# Tuning a nanobody against a recombinase

The target is a recombinase, possibly just one domain of it, and the binder is a nanobody. The site combines helical surface near the target's C-terminus with neighbouring loops. Every structure and binding outcome here is computed, and none comes from a measurement.

Target sequence: MKRSPLKSRRDKPRRKAPERVQHNRTKPKAGAPPTARERQHIAEVGAMPCLVCGRPSTVHHVTASRHGGRITRTHKRVVPLCPVHHQIQHGPRESVEALNHGGFFDEYGIDLLAVADRLWAAFEARG

Starting nanobody: QVQLVESGGGLVQAGGSLRLSCTASGRTDNINTMAWFRQAPGKERDRVSAISLGRGRTWYHDSVKGRFTISRDNAKNTVYLQMNSLKPEDTAVYYCAAKDIALTFGANYYDYWGQGTQVTVSS

The predicted pose of the binder on its target:
Amino acid sequence: MKRSPLKSRRDKPRRKAPERVQHNRTKPKAGAPPTARERQHIAEVGAMPCLVCGRPSTVHHVTASRHGGRITRTHKRVVPLCPVHHQIQHGPRESVEALNHGGFFDEYGIDLLAVADRLWAAFEARG
Amino acid sequence: QVQLVESGGGLVQAGGSLRLSCTASGRTDNINTMAWFRQAPGKERDRVSAISLGRGRTWYHDSVKGRFTISRDNAKNTVYLQMNSLKPEDTAVYYCAAKDIALTFGANYYDYWGQGTQVTVSS
């Protein structure tokens, strides 16, 4: 019997990317370019390992419908996923593009919107 | 540090029902998924059901779909597993598990585990 999946081999927190100087933009919109602070966040997320497999990441923008069905996409809601887990051409059965967010949760137990929001909150708390 | 405590296990006849509870305590603000696993003697631990604490999406193993329901308390510190139409094959130790945001990779890797509660279904 294999040992239960404990975090002992993988419990070490991922090292945070170095802080960078932030440029302030006051009014980001869907489709607008990212602000300086949003660019810093995206860069730090892109340096994190893939949430599924730990391989080097690309940055996936998490889109979500809220009440009323409106799709919201911001440069703040980003998560690290390798090409296989991000993009359908690299992961036709494994990626979020193939599975959508619900199927991704079914397969991996990862709520990408919750992760994206938590990563932004942690970034904001650092300044 | 998060502690998970299960309750509600016991002995029940086939066709009966049980409701398991799992209460999380400690530093729970980073928990975004909770799940129930089970392990029968001589078998690997298997994921039975999971619930996202963010959006509330649920997942069920095929062997329990339509019979088991996972839910959470509005306070978000307790999840339940309602187990109906129980079969002898459901006999196992049931474990509550929780996944910390961004610390664990893969579907079966969870950061925190309860001690387990025995469910025994007699024929």

Numbering is sequential along each chain and follows no antibody scheme. Changes are always in the binder, whose three variable loops are CDR1, CDR2 and CDR3. Each mutant is made from and compared with the running best, initially the starting nanobody.

## Mutant 1: A50G+I101V

The binder's Ala50 (CDR2) rests on target Phe105, and its Ile101 (CDR3) lies against target Val115 and Arg118. Does A50G+I101V hold on to the target more tightly?

Prediction: Seemingly not; its grip loosens sharply, and no reliable complex emerges. Each change removes one carbon from a contact, possibly leaving gaps, but their effects cannot be separated.

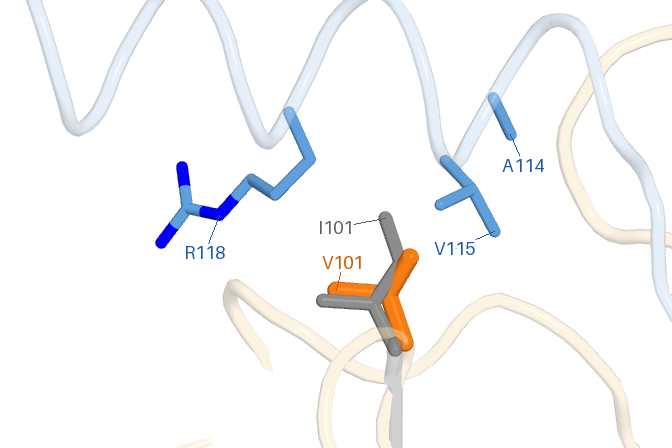
I101V laid onto the earlier pose near target Val115 and Arg118, with the old side chain gray, the new one orange and target residues blue. In every panel, a dashed line is a polar contact in that particular model; the text goes by what most predictions agree on, which may be fewer bonds.

## Mutant 2: R57T+F105L

Binder Arg57 (CDR2) forms a salt bridge with target Asp106, hydrogen-bonds to the target's Gly102 backbone and leans on its Phe105. The binder's own Phe105 (CDR3) covers target Pro49, Leu51, Val52 and Gly54. Briefly, what does R57T+F105L do to binding?

Prediction: It impairs it badly, leaving the placement uncertain. Threonine lacks arginine's reach and charge, and leucine covers less than phenylalanine; either loss could be responsible.

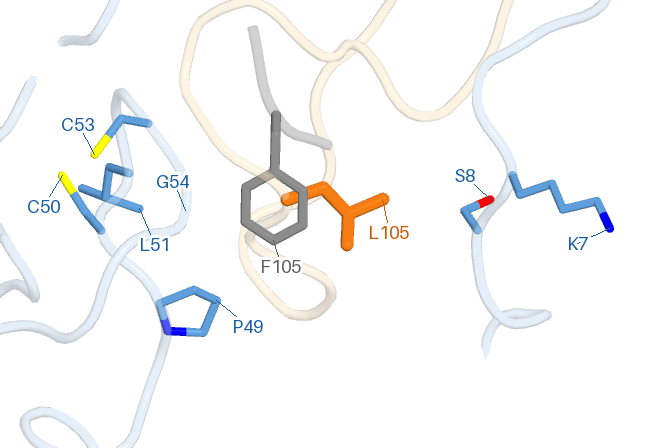
F105L beside target Pro49, Leu51 and Gly54.

## Mutant 3: G54I+N108D

Binder Gly54 (CDR2) only grazes target Asp111, while binder Asn108 (CDR3) has no lasting contact. Does G54I+N108D undermine what the running best already does well?

Prediction: Yes, it undermines it severely, and no dependable binding mode is found. A branched, nonpolar side chain may suit this charged neighbourhood poorly, though the new aspartate could also be the cause.

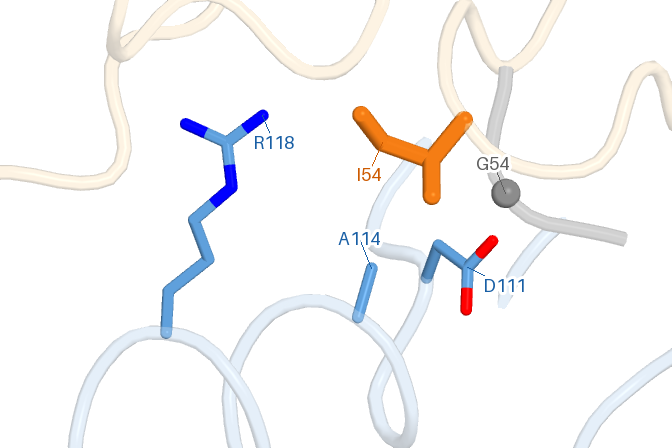
G54I near target Asp111, Ala114 and Arg118.

## Mutant 4: Y109D

Binder Tyr109 (CDR3) makes no consistent contact with the target. Does Y109D outperform the running best at binding?

Prediction: No, it underperforms by a wide margin and finds no convincing fit. Target contacts do not explain this. The ring may support CDR3's shape, or a negative charge may be unwelcome here.

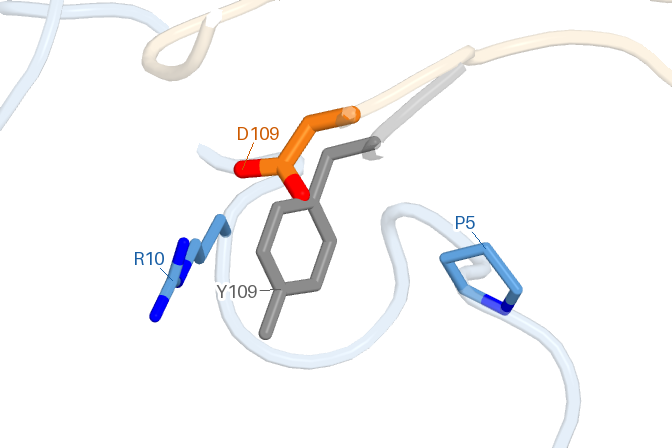
Y109D laid onto the earlier pose near target Pro5 and Arg10.

## Mutant 5: S52A+K99R

Binder Ser52 (CDR2) sits against target Phe105 and hydrogen-bonds to target Asp111. Binder Lys99 (CDR3) touches target Gly109 and hydrogen-bonds to the target's Tyr108 backbone. Does S52A+K99R raise, lower or preserve binding?

Prediction: It lowers it greatly, with no trustworthy placement. Alanine lacks serine's hydrogen-bonding hydroxyl, and arginine has a bulkier tip than lysine. Either might upset the fit.

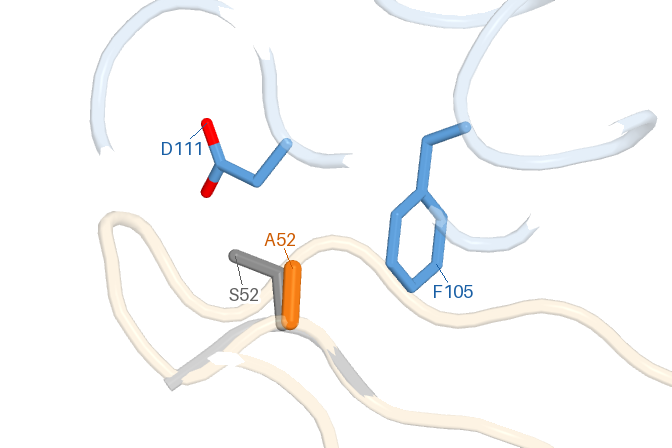
S52A laid onto the earlier pose beside target Phe105 and Asp111.

## Mutant 6: S52R+Y110F

Binder Ser52 contacts target Phe105 and Asp111, while binder Tyr110 (CDR3) just brushes target Gly109. Does S52R+Y110F grip the target more tightly?

Prediction: Seemingly not; its hold is far weaker and the complex is poorly defined. Arginine could pair with an aspartate in principle, but it may be too large for serine's place. The lost tyrosine hydroxyl might also matter.

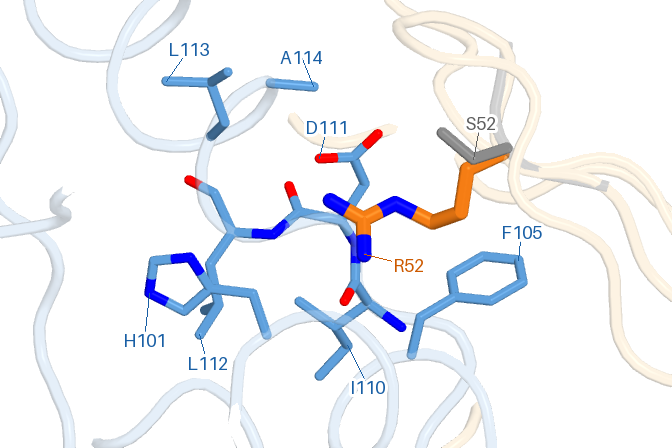
S52R laid onto the earlier pose near target Phe105, Ile110 and Asp111.

## Mutant 7: L103K+N108G

Binder Leu103 and Asn108 both lie in CDR3, and neither touches the target steadily. Briefly, how does L103K+N108G affect binding?

Prediction: It improves it, and this mutant becomes the running best. The binder shifts, yet neither new residue makes a lasting contact, so the cause is unclear. Glycine may let the loop bend differently, or lysine may suit an exposed position better than leucine.

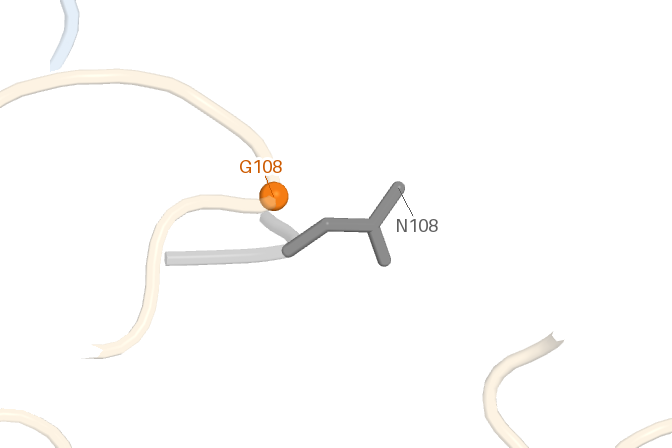
N108G, with no target residue close enough to be drawn.

## Mutant 8: T33S

Binder Thr33 (CDR1) touches target Phe105 and Gly109 and hydrogen-bonds to the latter's backbone. Does T33S undermine the running best's hold on the target?

Prediction: No, it builds on it, and the change is carried forward. Ser33 keeps the hydrogen bond and the contact with target Phe105. Neighbouring binder Asn32 now meets target Asp111 and hydrogen-bonds to its backbone. Removing a methyl group while keeping the hydroxyl probably lets CDR1 settle closer.

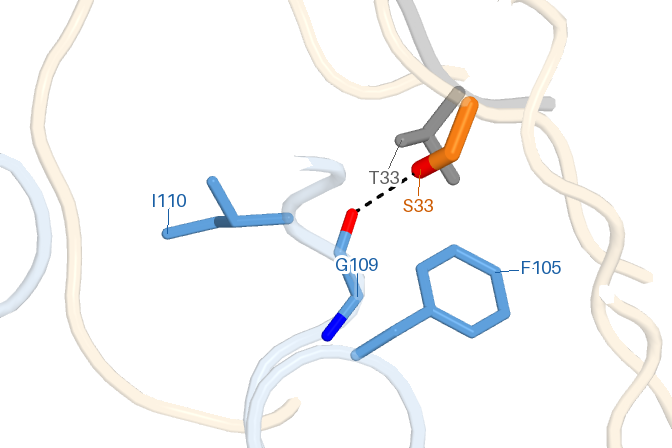
T33S beside target Phe105, Gly109 and Ile110.

## Mutant 9: Y109D

In the current running best, binder Tyr109 still has no persistent partner on the target. Does Y109D outperform this design at binding?

Prediction: No, it falls far short, again without a credible complex. The same result on two backgrounds suggests that a residue can matter without steady target contact, perhaps by supporting its loop.

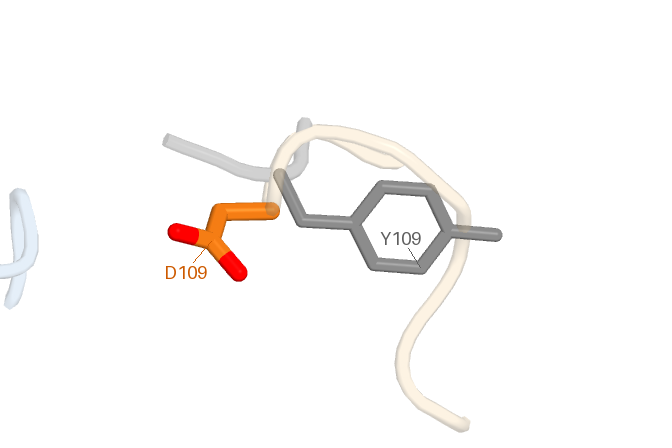
Y109D laid onto the earlier pose, with no target residue close enough to be drawn.

## Mutant 10: G54D+K99I

Binder Gly54 lightly touches target Asp111 and Ala114, and binder Lys99 now lies against target Gly109 and Ile110. Does G54D+K99I raise, lower or preserve binding?

Prediction: It raises it, making this the running best. The binder repositions, with Asp54 resting on target Ala114 and forming a salt bridge with target Arg118, while Ile99 keeps contact with target Gly109. Binder Asn30 loses its hydrogen bond to target Arg118, binder Arg55 loses its backbone hydrogen bond to target Asp111, and binder Ser33 leaves target Phe105. The new charge pair plausibly outweighs these losses, although isoleucine may contribute too.

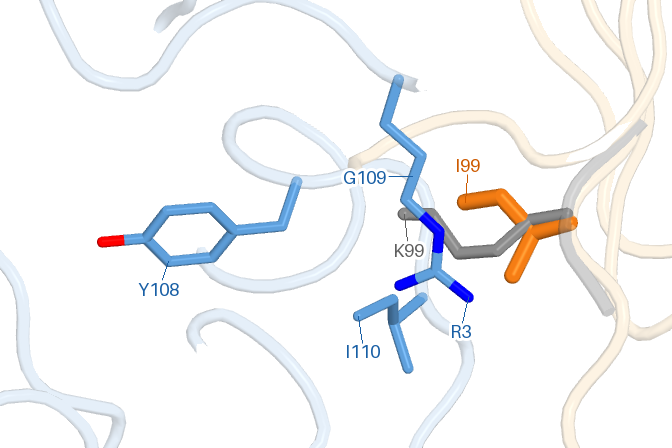
K99I near target Tyr108, Gly109 and Ile110, with the old binder laid onto the new pose.

## Mutant 11: D54F+R55D

In CDR2, binder Asp54 pairs with target Arg118. Binder Arg55 now forms a salt bridge with target Asp111 and lies along target Leu113. Does D54F+R55D hold on more tightly?

Prediction: Seemingly not; its grip slackens drastically and its position becomes uncertain. Neither new residue can keep the old salt bridge, and Asp55 would probably face a like charge at target Asp111.

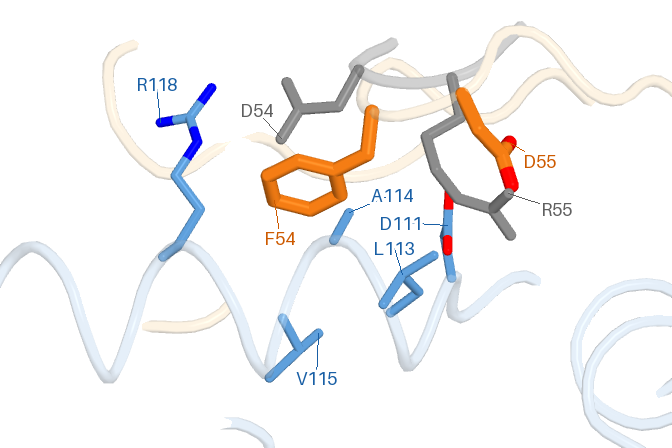
D54F+R55D laid onto the earlier pose near target Asp111, Leu113 and Arg118.

## Mutant 12: S33F+R57S

Binder Ser33 hydrogen-bonds to the target's Gly109 backbone, and binder Arg57 engages target Gly102, Phe105 and Asp106. Briefly, what does S33F+R57S mean for binding?

Prediction: It impairs it heavily, and no clear arrangement results. Phenylalanine may crowd a spot where even threonine is predicted to do worse than serine. Ser57, like Thr57 earlier, cannot form the salt bridge, though neither change is tested alone.

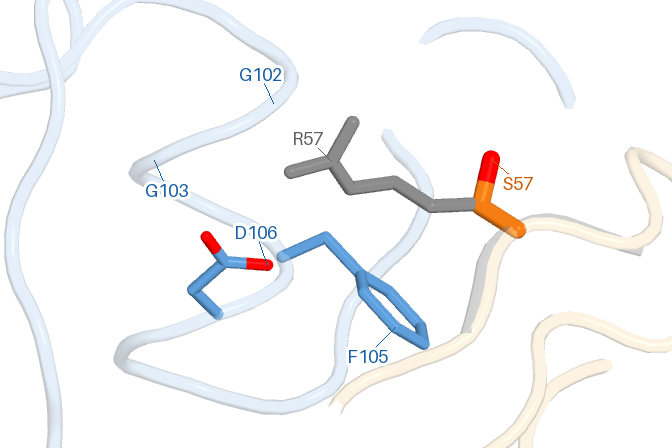
R57S laid onto the earlier pose near target Gly102, Phe105 and Asp106.

## Mutant 13: S52A+Y110A

Binder Ser52 still touches target Phe105 and hydrogen-bonds to target Asp111. Binder Tyr110 skims target Ser4, Tyr108 and Gly109. Does S52A+Y110A undermine the running best's strengths?

Prediction: Yes, it undermines them substantially. Ala52 retains only target Phe105, and Ala110 has no steady partner. The binder shifts, Asp54 and Arg55 lose their salt bridges, and Asp54 ends up near the like-charged target Asp111. Serine's hydrogen bond may keep these charges aligned, although losing the tyrosine ring could also drive the shift.

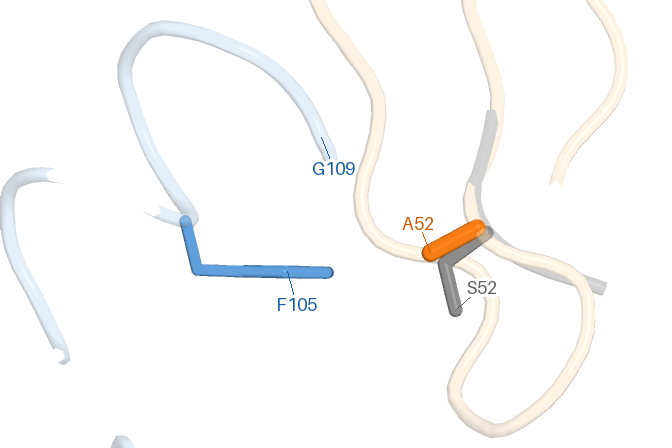
S52A near target Phe105 and Gly109, with the old binder laid onto the new pose.

## Mutant 14: I51Y+D111E

Binder Ile51 (CDR2) has only slight contact with target Phe105, as does the binder's Asp111 (CDR3) with target Arg3. Does I51Y+D111E outperform the running best at binding?

Prediction: No, it underperforms. The binder moves, Tyr51 still only grazes target Phe105, and Glu111 has no stable contact. The larger side chains appear to add nothing, but these marginal contacts do not explain the decline.

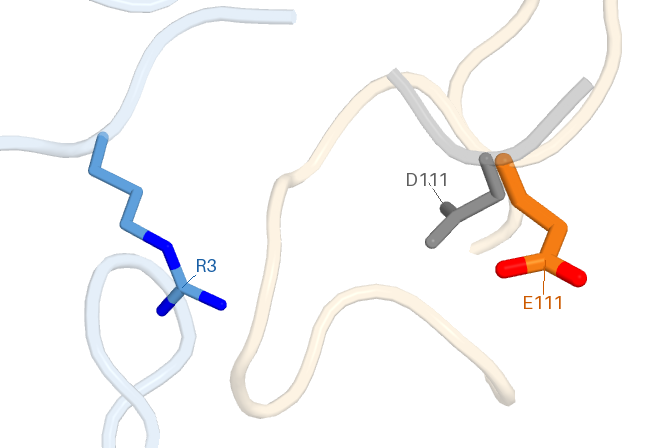
D111E near target Arg3.

## Mutant 15: I101V+Y109F

Binder Ile101 lies against target Val115 and Arg118, and binder Tyr109 now rests on target Tyr108. Does I101V+Y109F raise, lower or preserve binding?

Prediction: It lowers it. As the binder shifts, Val101 keeps target Val115 but loses Arg118, and Phe109 leaves target Tyr108 and merely brushes Val52. Binder Phe105 gains contact with target Leu51, which apparently fails to make up for the trimmed side chains.

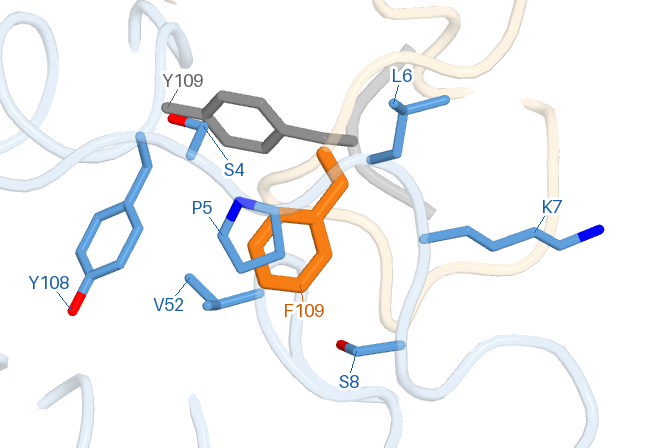
Y109F near target Leu6, Val52 and Tyr108.

## Mutant 16: A50D+I99L

Binder Ala50 sits on target Phe105, and binder Ile99 on target Gly109. Does A50D+I99L cling to the target more tightly?

Prediction: Seemingly not; its grip is much looser, with no well-supported placement. Burying a charge against an aromatic ring is probably costly, though leucine's different branching may also contribute.

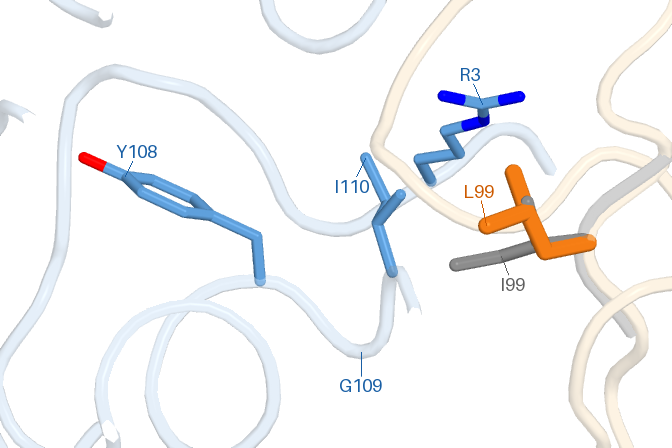
I99L laid onto the earlier pose near target Tyr108, Gly109 and Ile110.

## The best design

Mutant 10 is the overall best, carrying T33S+G54D+K99I+L103K+N108G. It is predicted to bind far better than the starting nanobody, with a confidently modelled interface.

Final nanobody: QVQLVESGGGLVQAGGSLRLSCTASGRTDNINSMAWFRQAPGKERDRVSAISLDRGRTWYHDSVKGRFTISRDNAKNTVYLQMNSLKPEDTAVYYCAAIDIAKTFGAGYYDYWGQGTQVTVSS

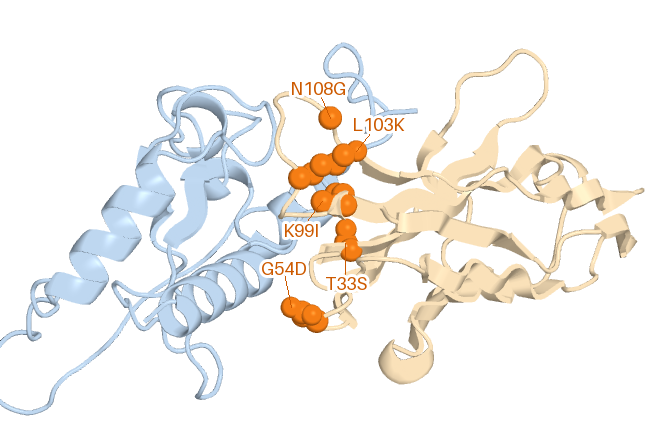
The whole final complex, with the target pale blue, the binder pale orange and side chains that differ from the start as orange spheres.

## What this target wants from a binder

The predictions favor a CDR2 that fits around target Phe105 and matches the nearby charges. Binder Ala50 and Trp59 provide small and aromatic surfaces for that ring, while Ser52 adds a compact hydrogen-bond donor for target Asp111. Binder Asp54 pairs with target Arg118, and binder Arg55 and Arg57 pair with target Asp111 and Asp106, respectively.

Around this core, the models favor polar groups that reach the target's backbone: binder Ser33 to Gly109, Asn32 to Asp111 and framework Arg47 to Asp106. In CDR3, binder Ile99 covers target Gly109, Ile101 spans target Val115 and Arg118, and Tyr109 meets target Tyr108. Binder Lys103 and Gly108 are favored as a pair, for reasons the contacts leave open.

The clearest predicted liability is aspartate at binder position 109. Evidence from paired changes is less certain, but it argues against bulk at binder positions 33 and 52, large nonpolar residues at 54, and acids at 50 or 55. It also argues against giving up the binder's Ser52 hydroxyl, Arg57 charge or Ile101 reach.